# Nanobody design against a Sulfolobaceae DUF302 domain-containing protein

Target sequence: MFNVKECKLGFNECVKTLIERIKSSGAEVFAIIDHSENARKVGLSLEPTIVIYFGNPSVGTLLMLHNRHVAYELPLRFLVWSENNVVKIGYRKPSEVGEEYDIRNKELLDKMDKFVEGLLSNL

Starting nanobody, numbered sequentially along the chain: QVQLVESGGGLVQPGRSLRLSCAASGYIDDIDFMAWYRQAPGKQRELVASIFVDLFINYADSVKGRFTISRDNGKNTVYLQMNSLKPEDTAVYYCNVGFNRYWGQGTQVTVSS

All structures and binding outcomes here are computed predictions, with no measured affinities behind them.

## Step 1: F33G/V53M

What follows from putting glycine in the nanobody's CDR1 loop and methionine in CDR2?

Prediction: The variant scores far below the starting design, which remains the parent sequence. F33 rests against target S24, and V53 against target K114 and F115. Glycine removes a ring and methionine adds length, but the new pose is too uncertain to show which matters.

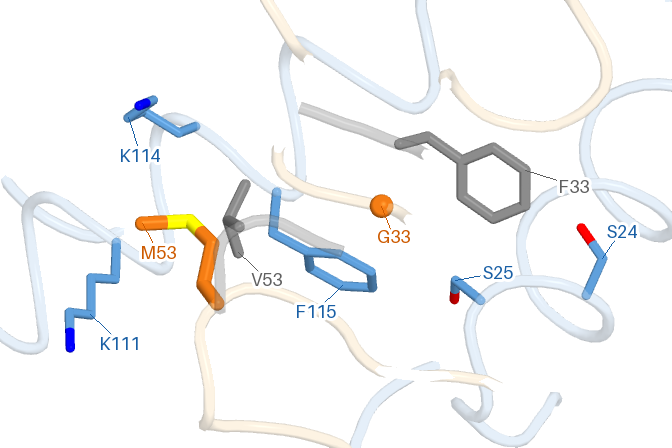
F33G/V53M near target S24, K114 and F115, with old side chains gray, new ones orange and target residues blue. These views use one predicted model apiece and draw its polar contacts as dashes; the text goes by what most predictions agree on, which may be fewer bonds.

## Step 2: F56T/R101N

How do smaller, polar side chains fare in CDR2 and CDR3?

Prediction: Predicted binding is much weaker, so both swaps are dropped. The nanobody's F56 lies against target N56, V59 and F115, while R101 meets target N122. The variant has no reliable placement, though threonine would plausibly cover less of that largely hydrophobic patch than phenylalanine.

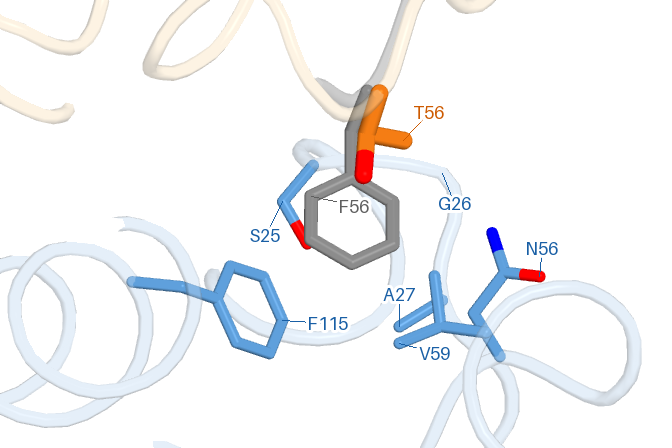
F56T beside target N56, V59 and F115.

## Step 3: L55I/N58F

What happens when CDR2 takes an isoleucine and another aromatic ring?

Prediction: Predicted affinity increases, and this becomes the parent sequence. I55 keeps target K111 but gives up V59 and L108. F58 forfeits asparagine's hydrogen bond to the target S24 backbone and stays against G26, while the nanobody's V53 gains target K111. Glycine leaves backbone exposed for a ring to cover, which may explain the gain.

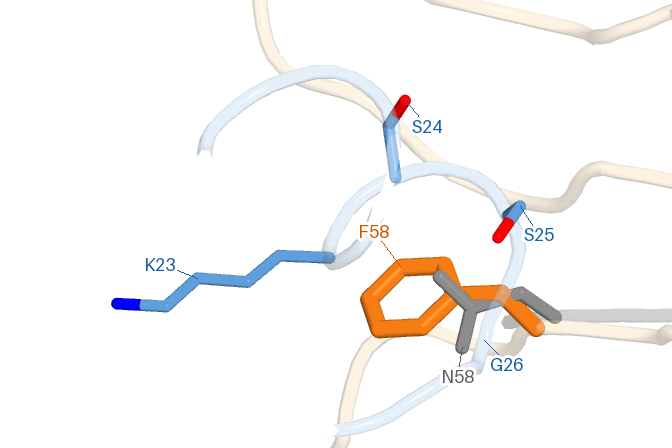
N58F beside target S24, S25 and G26.

## Step 4: D32Y/V53W

What do large aromatics do at these CDR1 and CDR2 positions?

Prediction: The design is predicted to bind far worse and is set aside. Position 32 stays peripheral, grazing target G118 instead of K114. W53 keeps target K114 but loses K111, and the nanobody's F52 leaves target S25. Tryptophan may be too bulky to sit close against this helix.

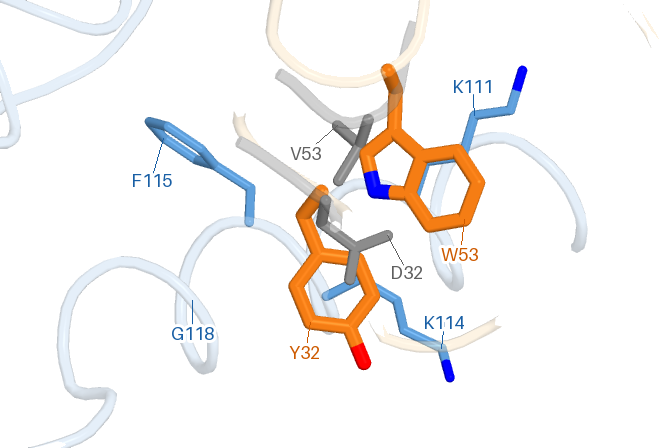
D32Y/V53W near target K111, K114 and G118.

## Step 5: F33L/F99Y

How does replacing a phenylalanine in both CDR1 and CDR3 turn out?

Prediction: This pair scores below the parent sequence and is not kept. Position 33 moves from target S24 to S25, while Y99 retains target R21 and L119. The nanobody's D30 gains a salt bridge to target K114, and I31 reaches K114 and E117. However, F52 loses target S25, G118 and L119, which may outweigh those gains.

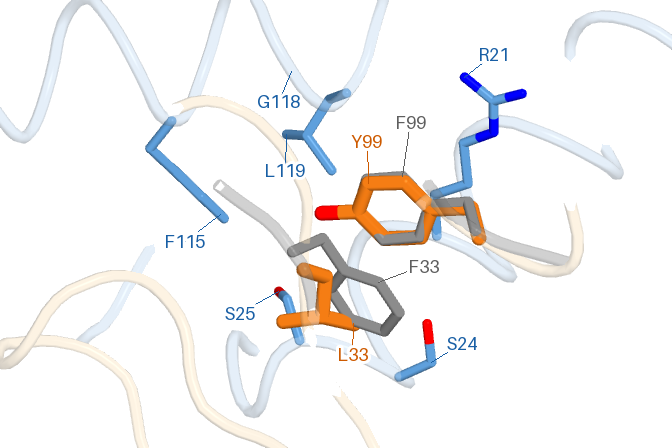
F33L/F99Y near target R21, S24, S25 and L119.

## Step 6: F33M/S50I

What comes of methionine in CDR1 together with isoleucine in CDR2?

Prediction: Predicted affinity decreases sharply, leaving the parent sequence unchanged. F33 touches target S24, and S50 hydrogen-bonds to that residue's backbone. Isoleucine has no hydroxyl for such a bond, a possible cause, although no dependable pose is available to check it.

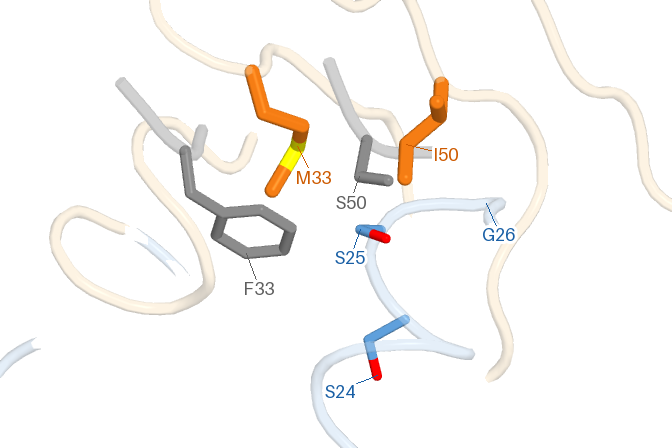
F33M/S50I beside target S24, S25 and G26.

## Step 7: D30N/D32L

What is the effect of removing two negative charges from CDR1?

Prediction: The variant is predicted to bind worse and is discarded. D30 hydrogen-bonds to target S121 and N122, whereas N30 finds no lasting partner. Position 32 only brushes target K114, adding a faint touch on G118 as leucine. Aspartate's charged hydrogen-bond acceptors may matter at 30.

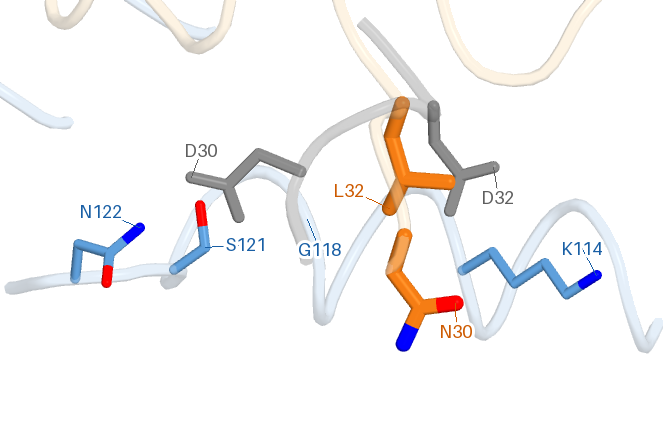
D30N/D32L near target K114, G118, S121 and N122.

## Step 8: D30L/I55Q

What if CDR1 becomes less polar and CDR2 more polar?

Prediction: Predicted binding is weaker, and the parent sequence stands. L30 loses aspartate's bonds to target S121 and N122. Q55 still meets target K111, but V53 loses that lysine, and the nanobody's F56 loses target N56 and V59. A polar amide may unsettle this hydrophobic stretch of CDR2.

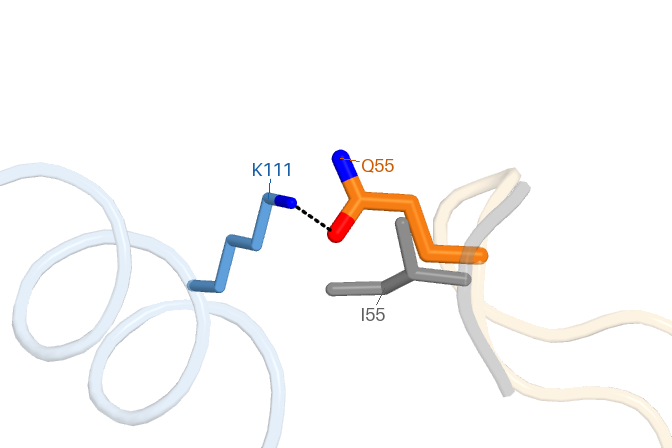
I55Q beside target K111, with the old binder overlaid on the new pose.

## Step 9: I55L/I57N

How does CDR2 respond to leucine back at 55 and asparagine at 57?

Prediction: The result scores above the parent sequence and replaces it. Where I55 reaches only target K111, L55 also covers V59, M112 and F115, although V53 loses K111. Position 57 skims target S25 and G26 both before and after. Fuller hydrophobic burial at 55 could explain the gain, but the swaps are not tested separately.

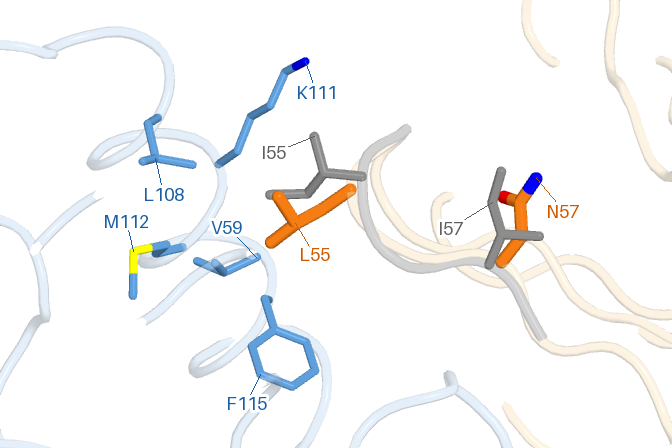
I55L/I57N with target V59, K111, M112 and F115.

## Step 10: F33Y/F52W

What do larger rings with polar groups bring to CDR1 and CDR2?

Prediction: Predicted affinity decreases greatly, and neither swap survives. Y33 trades packing against target S24 for a hydrogen bond to its backbone and contact with S25. W52 bonds to the S25 backbone and keeps F115, but leaves G118 and L119. The nanobody's F99 gains target S25 and G118, while V53 loses K114 and F115. The new bonds apparently cannot repay the lost packing.

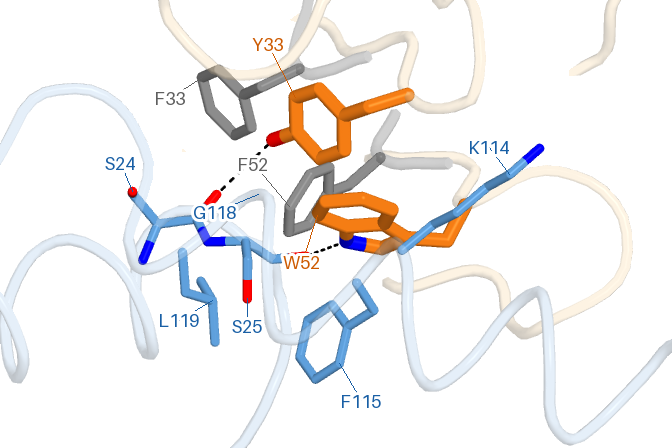
F33Y/F52W near target S24, S25, F115, G118 and L119.

## Step 11: F58I/F99K

How do isoleucine in CDR2 and lysine in CDR3 compare with phenylalanines?

Prediction: They score far below the parent sequence, which is retained. F58 covers target G26, and F99 lies against target R21 and L119. Lysine might be repelled by the arginine, but the variant's placement is too doubtful to tell.

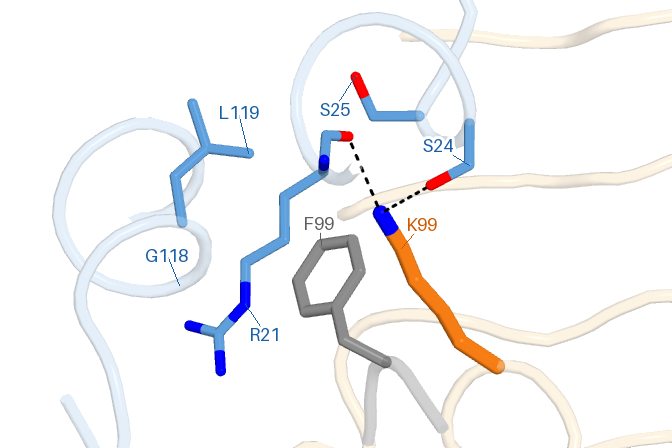
F99K beside target R21 and L119.

## Step 12: L55F/F99L

What if a CDR2 leucine and a CDR3 phenylalanine trade identities?

Prediction: The exchange is predicted to bind much worse and is abandoned. L55 nestles among target V59, K111, M112 and F115, where a ring may not fit. Leucine at 99 would offer target R21 and L119 no flat face. Without a trustworthy pose, both explanations are tentative.

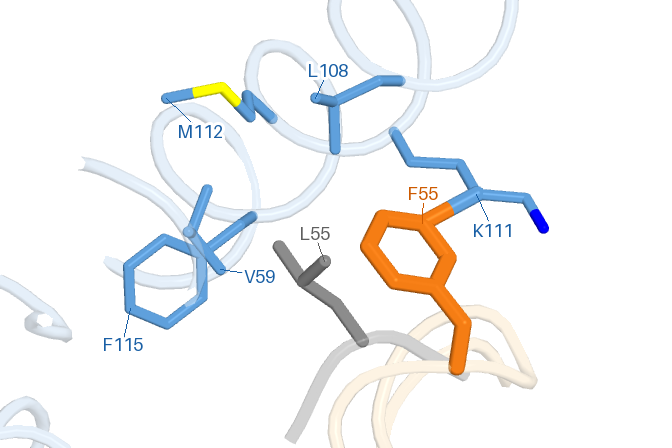
L55F among target V59, K111, M112 and F115.

## Step 13: F52L/L55I

What results from leucine at 52 and isoleucine at 55 in CDR2?

Prediction: Predicted binding is stronger, making this the new parent sequence. L52 releases target S25 but holds F115, G118 and L119. I55 keeps leucine's partners and adds target L108, while the nanobody's I31 gains target K114, E117 and G118. A smaller residue at 52 may let CDR1 settle closer. Isoleucine reaches more here than in step 3, so its fit seems to depend on its neighbors.

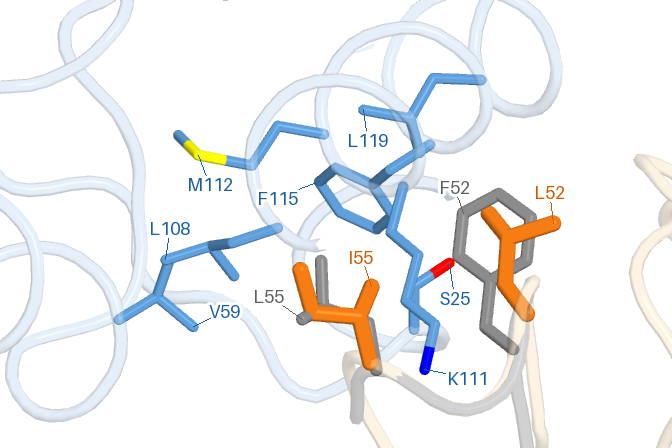
F52L/L55I near target V59, L108, F115 and L119.

## Step 14: F56L/F58Q

How does CDR2 fare with two rings replaced by leucine and glutamine?

Prediction: Predicted affinity decreases steeply, so the rings stay. The nanobody's F56 covers target N56, V59 and F115, and F58 covers target G26. The variant cannot be placed with confidence. Leucine preserves hydrophobicity, hinting that ring shape matters at 56, though F58Q could equally be responsible.

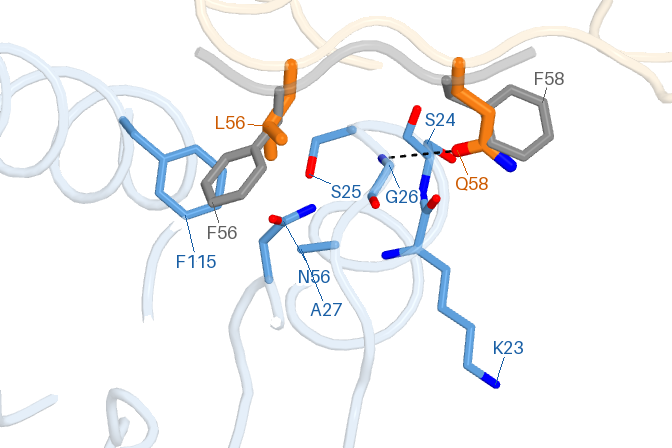
F56L/F58Q near target G26, N56 and F115.

## Step 15: L52G/F56W

What happens when one CDR2 side chain disappears and another grows?

Prediction: The design scores far below the parent sequence and goes no further. G52 loses leucine's hold on target F115, G118 and L119. W56 keeps phenylalanine's partners and adds target M112, but I55 loses V59. In CDR1, D30 meets target K114, D32 hydrogen-bonds to S121, and F33 slides from S24 to S25. The vacancy at 52 probably costs more than these contacts return.

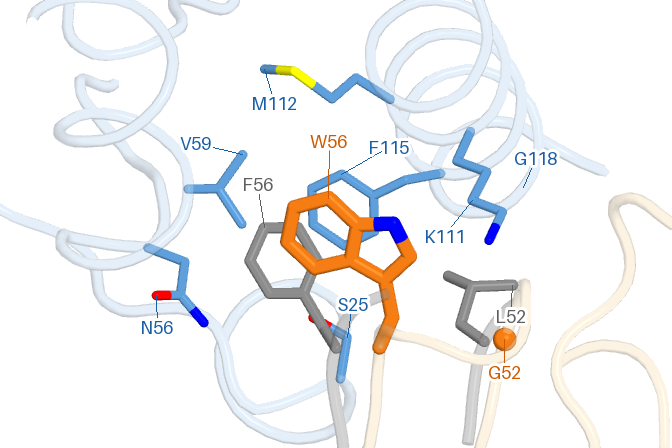
L52G/F56W near target V59, M112, F115 and G118.

## Step 16: L52Y/F56R

What about tyrosine and arginine at the same CDR2 positions?

Prediction: Predicted binding is far weaker, and the pair is rejected. L52 and F56 both contact target F115, so the swaps would bring a hydroxyl and a charge to a nonpolar surface. Burying them could be costly, but the modelled pose is unreliable.

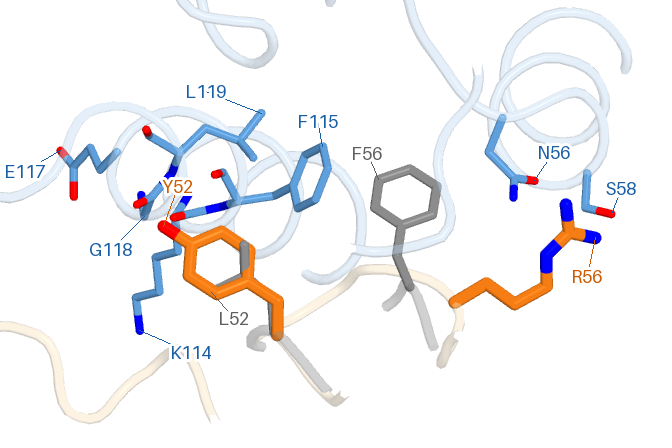
L52Y/F56R near target N56, F115 and L119, with the variant overlaid on the earlier design's pose.

## Step 17: N57T/F58N

How does CDR2 do with threonine at 57 and the original asparagine at 58?

Prediction: It is predicted to bind much worse, so the parent sequence holds. T57 loses asparagine's light touch on target S25 and G26. N58 regains the hydrogen bond to the target S24 backbone and meets S25 and G26. The pose shifts, with F56 reaching target K111 and I31 losing K114, E117 and G118. As in step 3, the ring appears preferable to the bond.

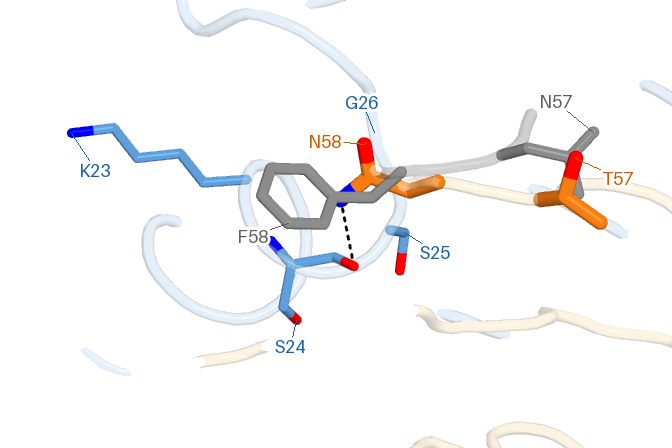
N57T/F58N beside target S24, S25 and G26.

## Step 18: F33Y/V53L

What follows from an added hydroxyl in CDR1 and an added carbon in CDR2?

Prediction: Predicted affinity decreases substantially, and both swaps are dropped. Y33 stays against target S24 and hydrogen-bonds to its backbone, while L53 keeps target K114 but loses K111. The nanobody again shifts, bringing F56 to target K111 and pulling I31 off K114, E117 and G118. Even modest extra bulk may displace it.

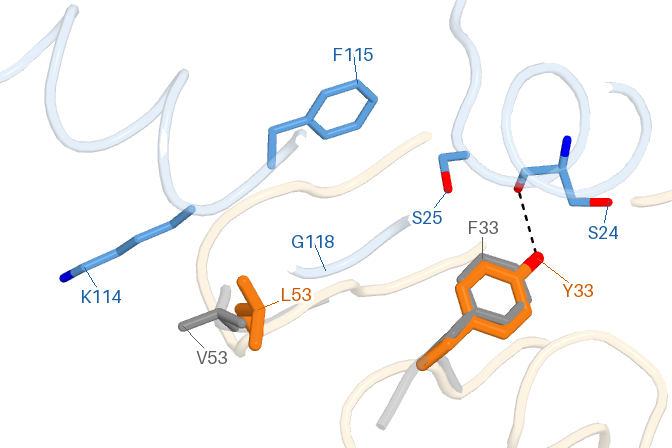
F33Y/V53L near target S24 and K114, with the old binder overlaid on the new pose.

## Step 19: V53A/I55L

What do alanine at 53 and leucine at 55 do for CDR2?

Prediction: This variant is predicted to bind better, and both swaps are kept. A53 meets target K114 and F115, whereas valine meets K111 and K114. L55 gives up target L108 but retains V59, K111, M112 and F115. Alanine may let the loop sit closer to the helix, consistent with the losses whenever 53 grows.

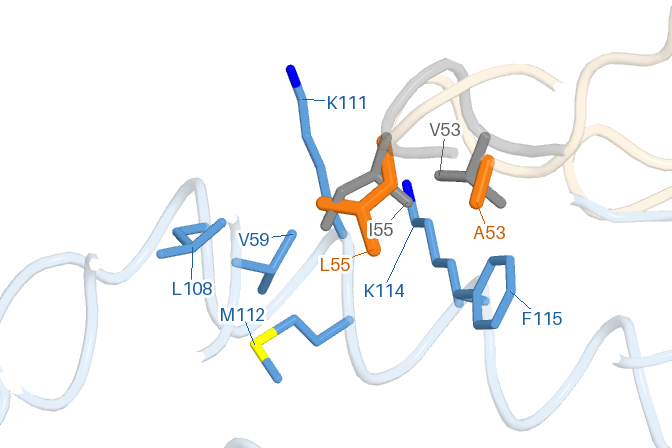
V53A/I55L near target V59, K111, K114 and F115.

## The final design and the target's preferences

The step 19 design is the best overall, scoring far above the start with a confidently modelled interface. Its net changes are F52L/V53A/I57N/N58F.

Final sequence: QVQLVESGGGLVQPGRSLRLSCAASGYIDDIDFMAWYRQAPGKQRELVASILADLFNFYADSVKGRFTISRDNGKNTVYLQMNSLKPEDTAVYYCNVGFNRYWGQGTQVTVSS

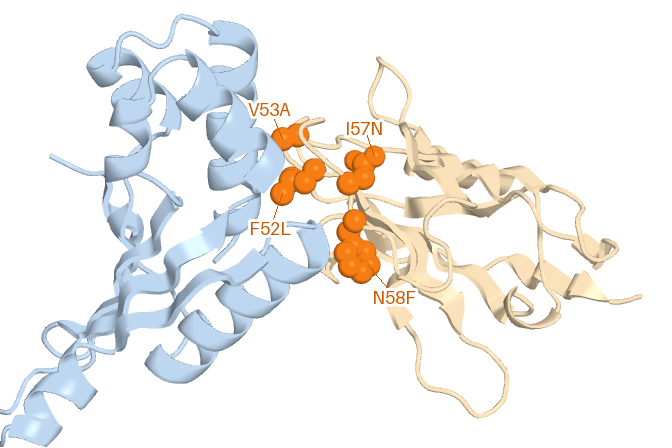
The final complex, with the target pale blue, the binder pale orange and side chains that differ from the start as orange spheres.

Because swaps come in pairs, preferences at single positions are inferences. The predictions favor a hydrophobic CDR2 gathered around target F115. That means leucine at 52 against G118 and L119, a small residue at 53 beside K114, leucine or isoleucine at 55 toward V59 and M112, and phenylalanine at 56 across the target's G26, A27, N56 and V59.

Around target S24 and G26, they favor the nanobody's F33 and F58, supported by framework L47 and the S50 hydrogen bond to the S24 backbone. At the edges, they favor F99 against target R21 and L119, I31 against K114, E117 and G118, and D30, which ends in a salt bridge with K114.

The predictions argue against enlarging 53, putting glycine, tyrosine or tryptophan at 52, introducing polar side chains at 55 or 56, and replacing the phenylalanines at 33, 56, 58 or 99. They also discourage gaining a backbone hydrogen bond at the expense of close packing.